Q: How does an antibody grip a patch of helices and loops where acidic side chains sit among basic and neutral polar ones, with few hydrophobic residues to hold? That is the problem posed by this carboxymuconolactone decarboxylase-like domain-containing protein from Pseudomonadota.

The target sequence: MTRLSLPDYDQLSTDQKRVYDDIAAGPRGSVRGPLAIWLNRPELADAAQNLGRYCRYDCSLPKKLRELAILTTARLWDAEFEWAAHVDHARDAGLSEDIIHALRNDQEVPLTTDAETVVYSVTQTLNTTRALPDDLYKQALDILGRDQLVDLIGLLGYYALISMTIKAFDIDPNELKTPKE

The starting binder, an antibody Fv: VH: DVQLQESGPSLVKPSQTLSLTCSVTGDSILRNPWSWIRKFPGNRLEYMGFVRISGKAFYNPSLKSRISITRDTSKNQYYLDLNSVTTEDTATYYCANRYLKYWGQGTLVTVSA VL: DIVLTQSPATLSVTPGNSVSLSCRASQSIGRALHWYQQKSHESPRLLIKYATESLSGIPSRFSGSGSGTDFTLSINSVETEDFGMYFCQQANDRPITFGGGTKLEIK

Computed backbone of the complex, before any changes:
Amino acid sequence: MTRLSLPDYDQLSTDQKRVYDDIAAGPRGSVRGPLAIWLNRPELADAAQNLGRYCRYDCSLPKKLRELAILTTARLWDAEFEWAAHVDHARDAGLSEDIIHALRNDQEVPLTTDAETVVYSVTQTLNTTRALPDDLYKQALDILGRDQLVDLIGLLGYYALISMTIKAFDIDPNELKTPKE
Amino acid sequence: DVQLQESGPSLVKPSQTLSLTCSVTGDSILRNPWSWIRKFPGNRLEYMGFVRISGKAFYNPSLKSRISITRDTSKNQYYLDLNSVTTEDTATYYCANRYLKYWGQGTLVTVSA
Amino acid sequence: DIVLTQSPATLSVTPGNSVSLSCRASQSIGRALHWYQQKSHESPRLLIKYATESLSGIPSRFSGSGSGTDFTLSINSVETEDFGMYFCQQANDRPITFGGGTKLEIK
């Protein structure tokens, strides 16, 4: 059960409606989960949703690698809402079922490319030990390049914010089963 | 190089709690999910459960509410508690990572009056 | 729970000959099948992960094959150091389960 709720649309303030409508008109199409929590503070919601829009839809990291990073983060944080929201996106982006299954079941992940290996390793390392060793940094820069590496870090920061929001407010993955209207 | 070492009693009386410690060296306990496995007389292996990187534990349903797996990140150790043991819990107990690549040496625990 | 049935229970072989060990799953587990060797007084040793992937340092005479429900561990030209227990293990569903084992012994 989610610890904090957003009022029905008709009961939202003018600023809340403005940000709600901006999110709903954008590529996300709906306001659910962490976005709904953030709308209790419309300035926060506006800033965070714009960062998220860039990270999900417009950054230089290929979509498959974005989804690998997102699903890995979801497992590291035990953020079930985040997993449920992204597992099908990962499939559609071409992330292998073997990788998805291994992530879900806490098994060794059968990564197949250098880019997957680097994205997974950077995600894992920053979320567990909070530092990026020199050899992993050089490998990540070599494989991804400057633009994708900077965007990867931005995406990891955004999904840490998502994960913290999910955990702090006990956001229920069953909200994804509610009709998007 | 990751090394695991089990410690605890070799003999436990029926109805008591079996408590084991796994000490991990060569890596931080935060970097892996960690498991307990046991091998019964007659060579049957049973996966008992694990603790995730997040700290959440998952248990084999066959052990129901008798099992607890916890960890202490400051000591780089994790633990098995198995309540209400019977002679059928006599086994060699292993700690291992979740992927079962790194194993401890195993410790025989006998449950006997 | 997913049941893994290993056959035969005991396999007697003369060193130098080749053998195959079978593991059958009660339902499809894709490639999520791992093979272990356990010698007397030792901990299990992971040989093959994901049905076919040999770990570093595993002799090339060991190989794995199969997917779905039927899996095989092959040992070409068995050596005396290979005798012991072999277990398959599935990682598709929780809980993780093991097969009953095959004892490889000298003929």
């Amino acid at each position: 059960m989610t610890r904090l709720s957003l009022p029905d649309y008709d009961q939202l303030s003018t600023d809340q409606k403005r940000v709600y409508d901006d999110i709903a008109a954008g590529p996300r199409g709906s306001v659910r989960g962490p976005l709904a929590i953030w709308l209790n503070r419309p300035e926060l919601a506006d800033a965070a949703q714009n960062l998220g829009r860039y990270c999900r839809y417009d950054c230089s990291l290929p979509k498959k690698l974005r989804e690998l990073a997102i699903l890995t983060t979801a497992r590291l944080w035990d953020a079930e809402f985040e997993w449920a929201a992204h597992v099908d996106h990962a499939r559609d982006a071409g992330l292998s079922e073997d990788i998805i299954h291994a992530l879900r079941n806490d098994q060794e992940v059968p990564l197949t490319t250098d880019a997957e290996t680097v994205v997974y390793s950077v995600t894992q390392t920053l979320n567990t030990t909070r530092a990026l060793p020199d050899d992993l940094y050089k490998q990540a820069l070599d494989i991804l390049g400057r633009d994708q590496l900077v965007d990867l870090i931005g995406l990891l920061g955004y999904y840490a914010l998502i994960s913290m929001t999910i955990k702090a407010f006990d956001i229920d993955p069953n909200e994804l089963k509610t009709p998007k209207e | 190089d990751v090394q695991l070492q089990e410690s605890g009693p070799s003999l436990v009386k029926p109805s008591q709690t079996l408590s084991l410690t796994c000490s991990v060296t060569g890596d931080s306990i935060l970097r892996n999910p960690w498991s307990w496995i046991r091998k019964f007389p007659g060579n049957r292996l049973e996966y008992m459960g694990f603790v995730r990187i997040s700290g959440k534990a998952f248990y084999n349903p066959s052990l129901k509410s008798r099992i607890s797996i916890t960890r202490d990140t400051s000591k780089n150790q994790y633990y098995l508690d198995l309540n209400s043991v019977t002679t059928e819990d006599t086994a060699t107990y292993y700690c291992a990572n979740r992927y079962l690549k790194y194993w401890g040496q195993g410790t025989l625990v006998t449950v006997s009056a | 729970d997913i049941v893994l049935t290993q056959s035969p229970a005991t396999l007697s072989v003369t060193p130098g000959n080749s053998v195959s060990l079978s593991c059958r799953a009660s339902q499809s587990i894709g490639r999520a099948l791992h093979w272990y060797q356990q010698k007397s007084h030792e901990s299990p040793r992971l040989l093959i992960k994901y049905a076919t992937e040999s770990l570093s340092g595993i002799p090339s005479r060991f190989s794995g094959s199969g997917s779905g429900t039927d899996f095989t561990l092959s040992i070409n030209s068995v050596e005396t150091e290979d005798f012991g227990m072999y277990f398959c293990q599935q990682a598709n569903d929780r809980p993780i389960t093991f097969g009953g084992g095959t004892k490889l012994e000298i003929k």

A: It has to match the charges and hydrogen bonds while finding somewhere to pack. Every structure and binding effect here is predicted, and none is measured. Binder residues are marked heavy or light, and numbering runs sequentially along each chain, following no antibody scheme. Each mutant is compared with the parent sequence, meaning the best design so far.

Q: Would heavy R52K hurt the binder's grip on the target?

A: Yes, it is predicted to weaken binding, so the parent sequence stays. Heavy R52, in CDR-H2, forms salt bridges with target D78 and D106 and hydrogen-bonds to the backbone of target R75, despite that residue's like charge. The lysine mutant cannot be placed reliably, so its contacts are unknown. Lysine keeps the charge, which suggests that arginine's broad guanidinium group is needed to reach several partners at once.

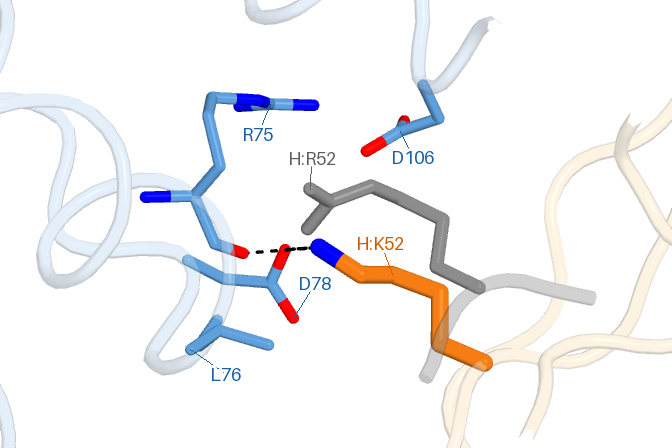
Heavy R52K, with the old side chain in gray, the new one in orange, and target R75, L76, D78 and D106 in blue. These views use one predicted model apiece and draw its polar contacts as dashes; a bond that most other predictions lack is treated as absent in the text.

Q: Does the heavy R98L mutant bind more tightly than the parent sequence?

A: No, predicted binding is weaker, and arginine is retained. From CDR-H3, heavy R98 hydrogen-bonds to the backbone of target N105 and D106 and rests against D106. The mutant's bound arrangement is uncertain, but a leucine side chain cannot donate those bonds, which is a plausible cost.

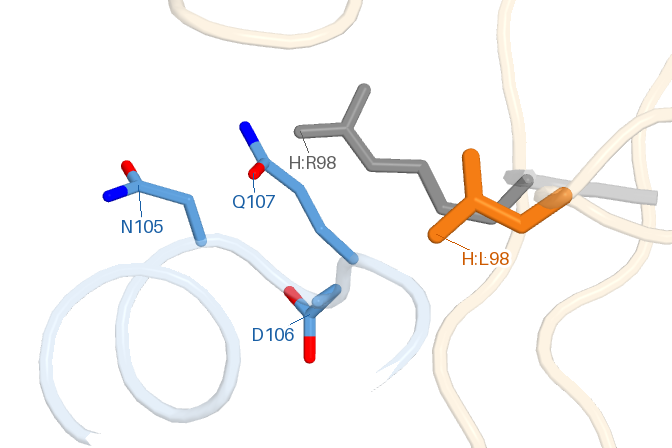
Heavy R98L beside target N105, D106 and Q107.

Q: Does light A32F make binding tighter or looser?

A: Far tighter in the prediction, and this mutant becomes the parent sequence. The alanine in CDR-L1 makes no lasting contact, whereas phenylalanine lies against target D98, H101 and A102. The ring probably fills space along a helix that a methyl group cannot reach. Elsewhere, heavy R31 gains a hydrogen bond to target T125.

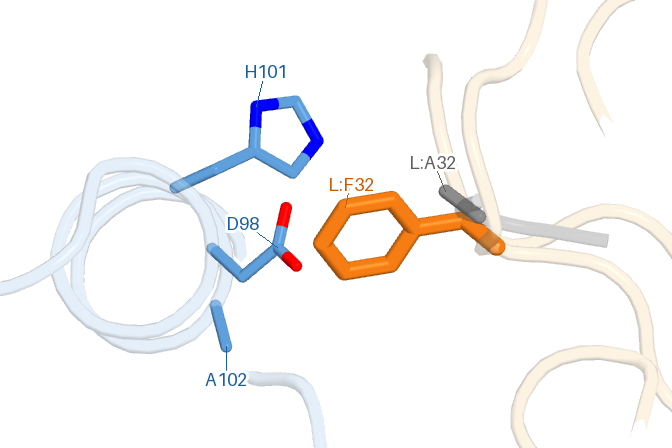
Light A32F beside target D98, H101 and A102.

Q: Briefly, what does heavy Y99M do to binding?

A: It greatly impairs predicted binding and is dropped. Heavy Y99, in CDR-H3, sits against the target loop at D106, Q107 and E108. With methionine, no dependable picture of the complex emerges. A flexible chain may be a poor substitute for a flat ring on this loop, though there are no new contacts to confirm that.

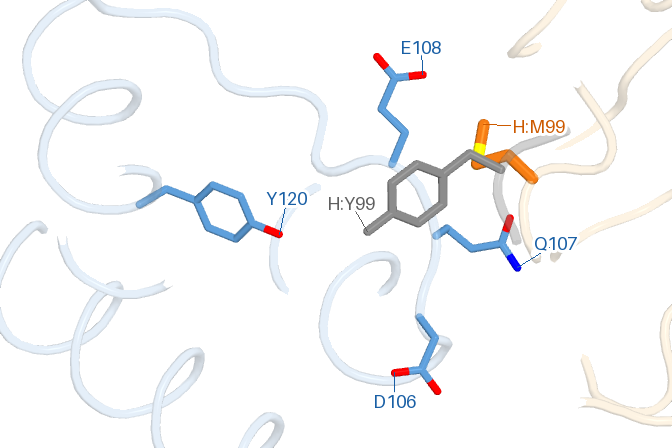
Heavy Y99M with target D106, Q107, E108 and Y120.

Q: What is the expected effect of heavy L30P on binding?

A: Decline, so leucine stays. Heavy L30, in CDR-H1, leans on target T128, which proline only grazes, and neighbouring heavy R31 loses its hydrogen bond to target T125. Proline's constrained backbone may shift this part of the binder loop.

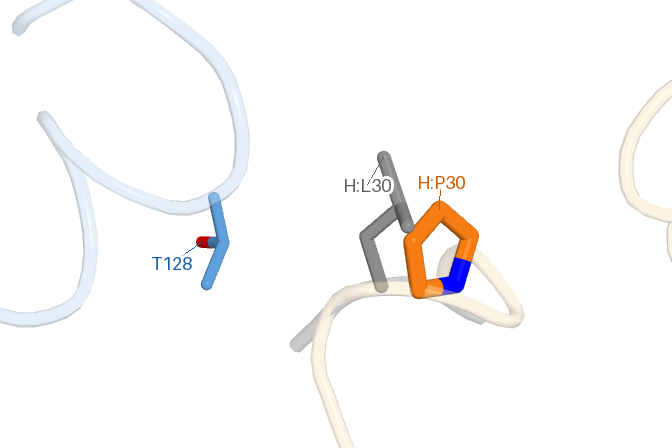
Heavy L30P beside target T128.

Q: Would light N92Y loosen the binder's hold?

A: No, it is predicted to improve it, and the replacement joins light A32F in the parent sequence. This CDR-L3 position hydrogen-bonds to target H101 through its own backbone, both before and after. Tyrosine also packs against the histidine, so the gain likely comes from adding contact surface while preserving the bond.

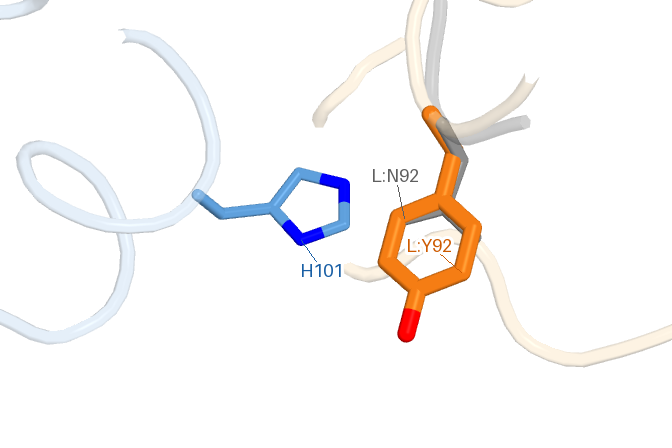
Light N92Y beside target H101.

Q: Does the light R31Y mutant bind more tightly than the parent sequence?

A: No, computed binding is far weaker, and the replacement is set aside. Light R31, in CDR-L1, forms a salt bridge with target D98. Where the tyrosine mutant sits is unclear, but a neutral ring cannot supply that charge pairing, and its loss is the likely cause.

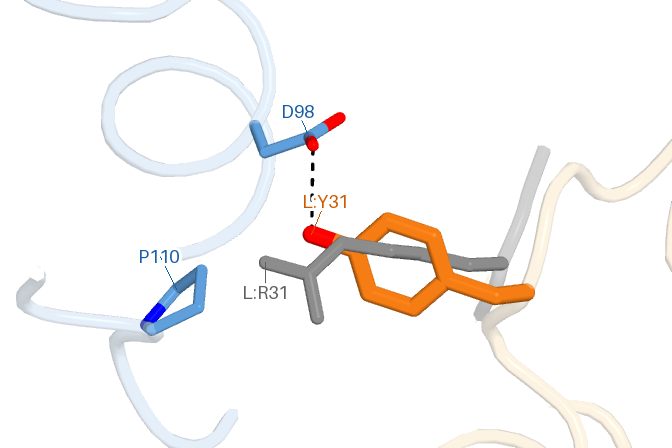
Light R31Y with target D98 and P110.

Q: Is binding tighter or looser with light Y92F?

A: Neither: it is predicted to bind about as well, so the parent sequence keeps tyrosine. Phenylalanine preserves both the backbone hydrogen bond and the packing with target H101. This suggests that the ring provides the benefit at this position and the hydroxyl adds little.

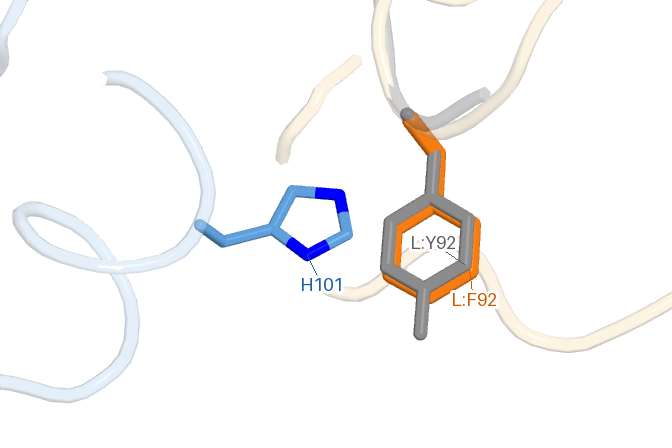
Light Y92F beside target H101.

Q: In short, how does light I96N affect binding?

A: It improves predicted binding and is carried forward. Isoleucine at this CDR-L3 position only brushes target Q107, while asparagine hydrogen-bonds to it. An amide can both donate and accept hydrogen bonds, so it probably suits the glutamine better than a hydrocarbon of similar size does.

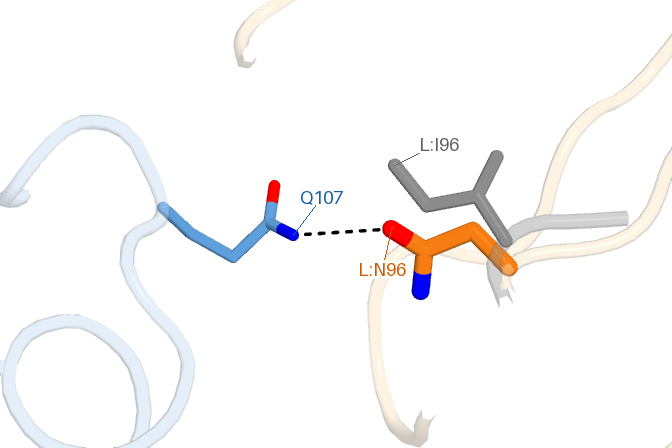
Light I96N beside target Q107.

Q: What verdict describes the modelled effect of heavy Y99N on binding?

A: Decline, and tyrosine remains. In the current parent sequence, heavy Y99 presses against target Q107 and E108, which the shorter asparagine scarcely reaches. Heavy R98 also loses its hydrogen bond to the backbone of target D106. Taken with the methionine mutant, this suggests that the tyrosine's size and shape matter, perhaps partly by steadying its neighbour.

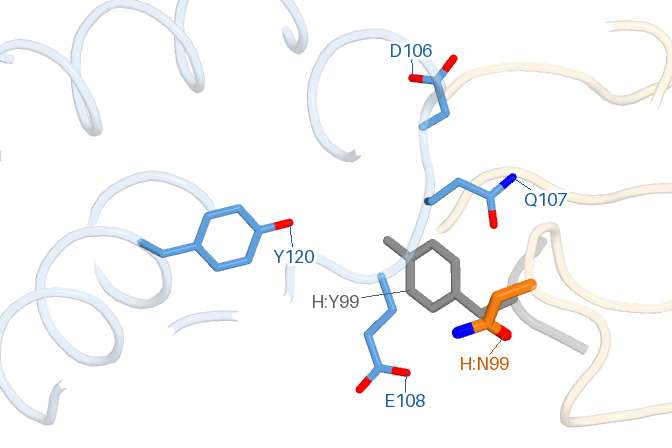
Heavy Y99N with target D106, Q107, E108 and Y120.

Q: Would light F32A hurt the binder's grip?

A: Yes, it is expected to weaken binding, so phenylalanine is kept. Returning to alanine removes the packing against target D98, H101 and A102 and leaves no stable contact in its place. The ring appears to contribute even with both CDR-L3 replacements present.

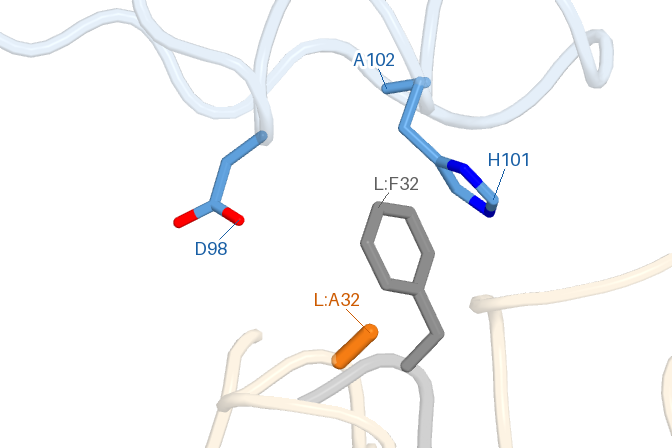
Light F32A beside target D98, H101 and A102.

Q: Does the light Y50K mutant hold the target more tightly than the parent sequence?

A: No, modelled binding is much weaker, and the parent sequence stands. Light Y50, in CDR-L2, hydrogen-bonds to the backbone of target E108 and rests on P110. Lysine loses the bond and makes only glancing contact with the proline. Farther off, heavy R98 loses its bond to the target D106 backbone, light F32 loses contact with target A102, and light R94 comes near the similarly charged target R104. A positive charge might seem suited to such an acidic region, but this spot apparently depends on the fit of the ring and its hydroxyl.

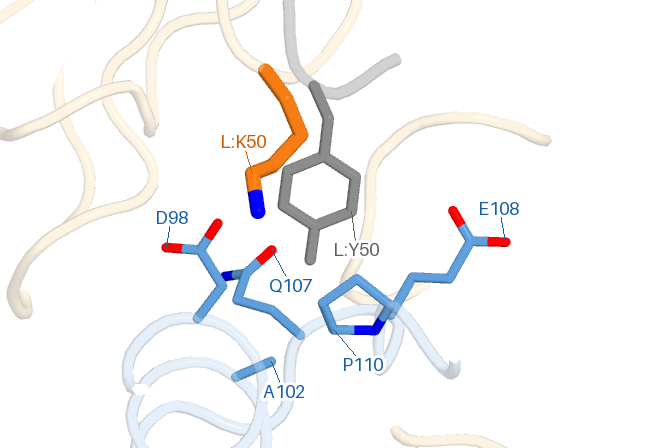
Light Y50K with target D98, A102, Q107, E108 and P110.

Q: Does the heavy R98Y mutant bind more tightly or more loosely?

A: Far more loosely, by prediction, so arginine stays. Tyrosine packs against target D106 and Q107 and hydrogen-bonds to Q107. However, arginine's bonds to the backbone of target N105 and D106 are gone, and light N96 loses its own bond to target Q107. The new contacts seem not to repay those losses. As with leucine, the likely lesson is that this stretch of backbone suits arginine's hydrogen-bond donors.

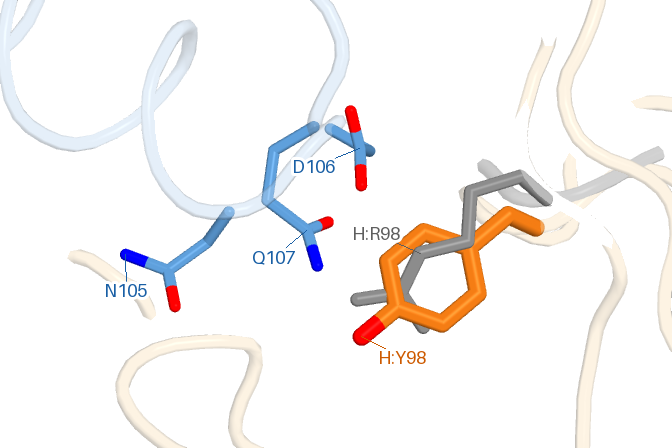
Heavy R98Y beside target N105, D106 and Q107.

Q: Briefly, what does heavy L30I do to binding?

A: It has essentially no predicted effect, and leucine is retained. In this parent sequence, heavy L30 only skims target T128, while isoleucine settles against target T129. The position seems to tolerate a similar aliphatic side chain more readily than it does proline.

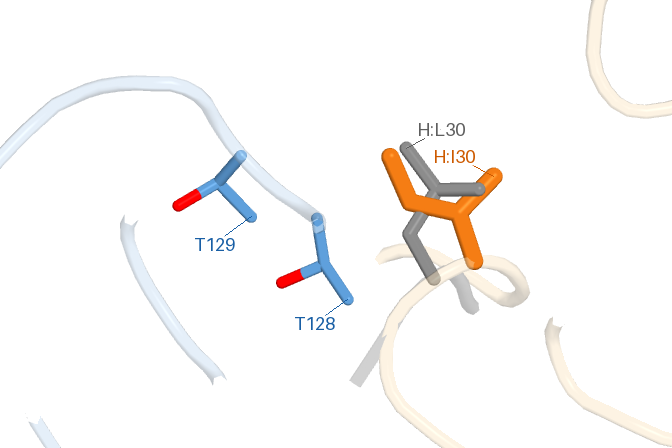
Heavy L30I beside target T128 and T129.

Q: Which design comes out best overall?

A: The one carrying light A32F, N92Y and I96N, with the heavy chain unchanged. Its predicted binding is far better than that of the starting design, and its interface is modelled with confidence.

Its sequence: VH: DVQLQESGPSLVKPSQTLSLTCSVTGDSILRNPWSWIRKFPGNRLEYMGFVRISGKAFYNPSLKSRISITRDTSKNQYYLDLNSVTTEDTATYYCANRYLKYWGQGTLVTVSA VL: DIVLTQSPATLSVTPGNSVSLSCRASQSIGRFLHWYQQKSHESPRLLIKYATESLSGIPSRFSGSGSGTDFTLSINSVETEDFGMYFCQQAYDRPNTFGGGTKLEIK

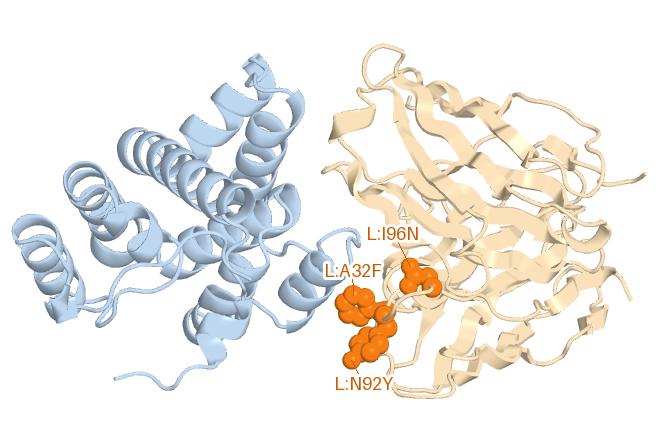
The whole final complex, with the target in pale blue, the binder in pale orange, and the side chains of light A32F, N92Y and I96N as orange spheres.

Q: What does this target want from a binder?

A: The predictions favor arginines in specific places: heavy R52 pairing with target D78 and D106, light R31 with target D98, and heavy R98 with the backbone of target N105 and D106. Light K49 and light R94 also form salt bridges in the final model, with target E108 and D106 respectively, though no mutant tests them.

Around these, the predictions favor rings. Heavy Y99 covers target Q107 and E108, light Y50 engages target E108 and P110, light F32 lies along the helix bearing target H101, and either tyrosine or phenylalanine at light 92 meets that histidine. At light 96, they favor a small amide that can hydrogen-bond to target Q107.

They argue against proline at heavy 30, against trading the interface rings for small or flexible side chains, and against replacing the three tested arginines, even with lysine at heavy 52. An added ring is favored where it brings new packing and preserves the polar contacts, and disfavored where it displaces a salt bridge or bonds to the target's backbone.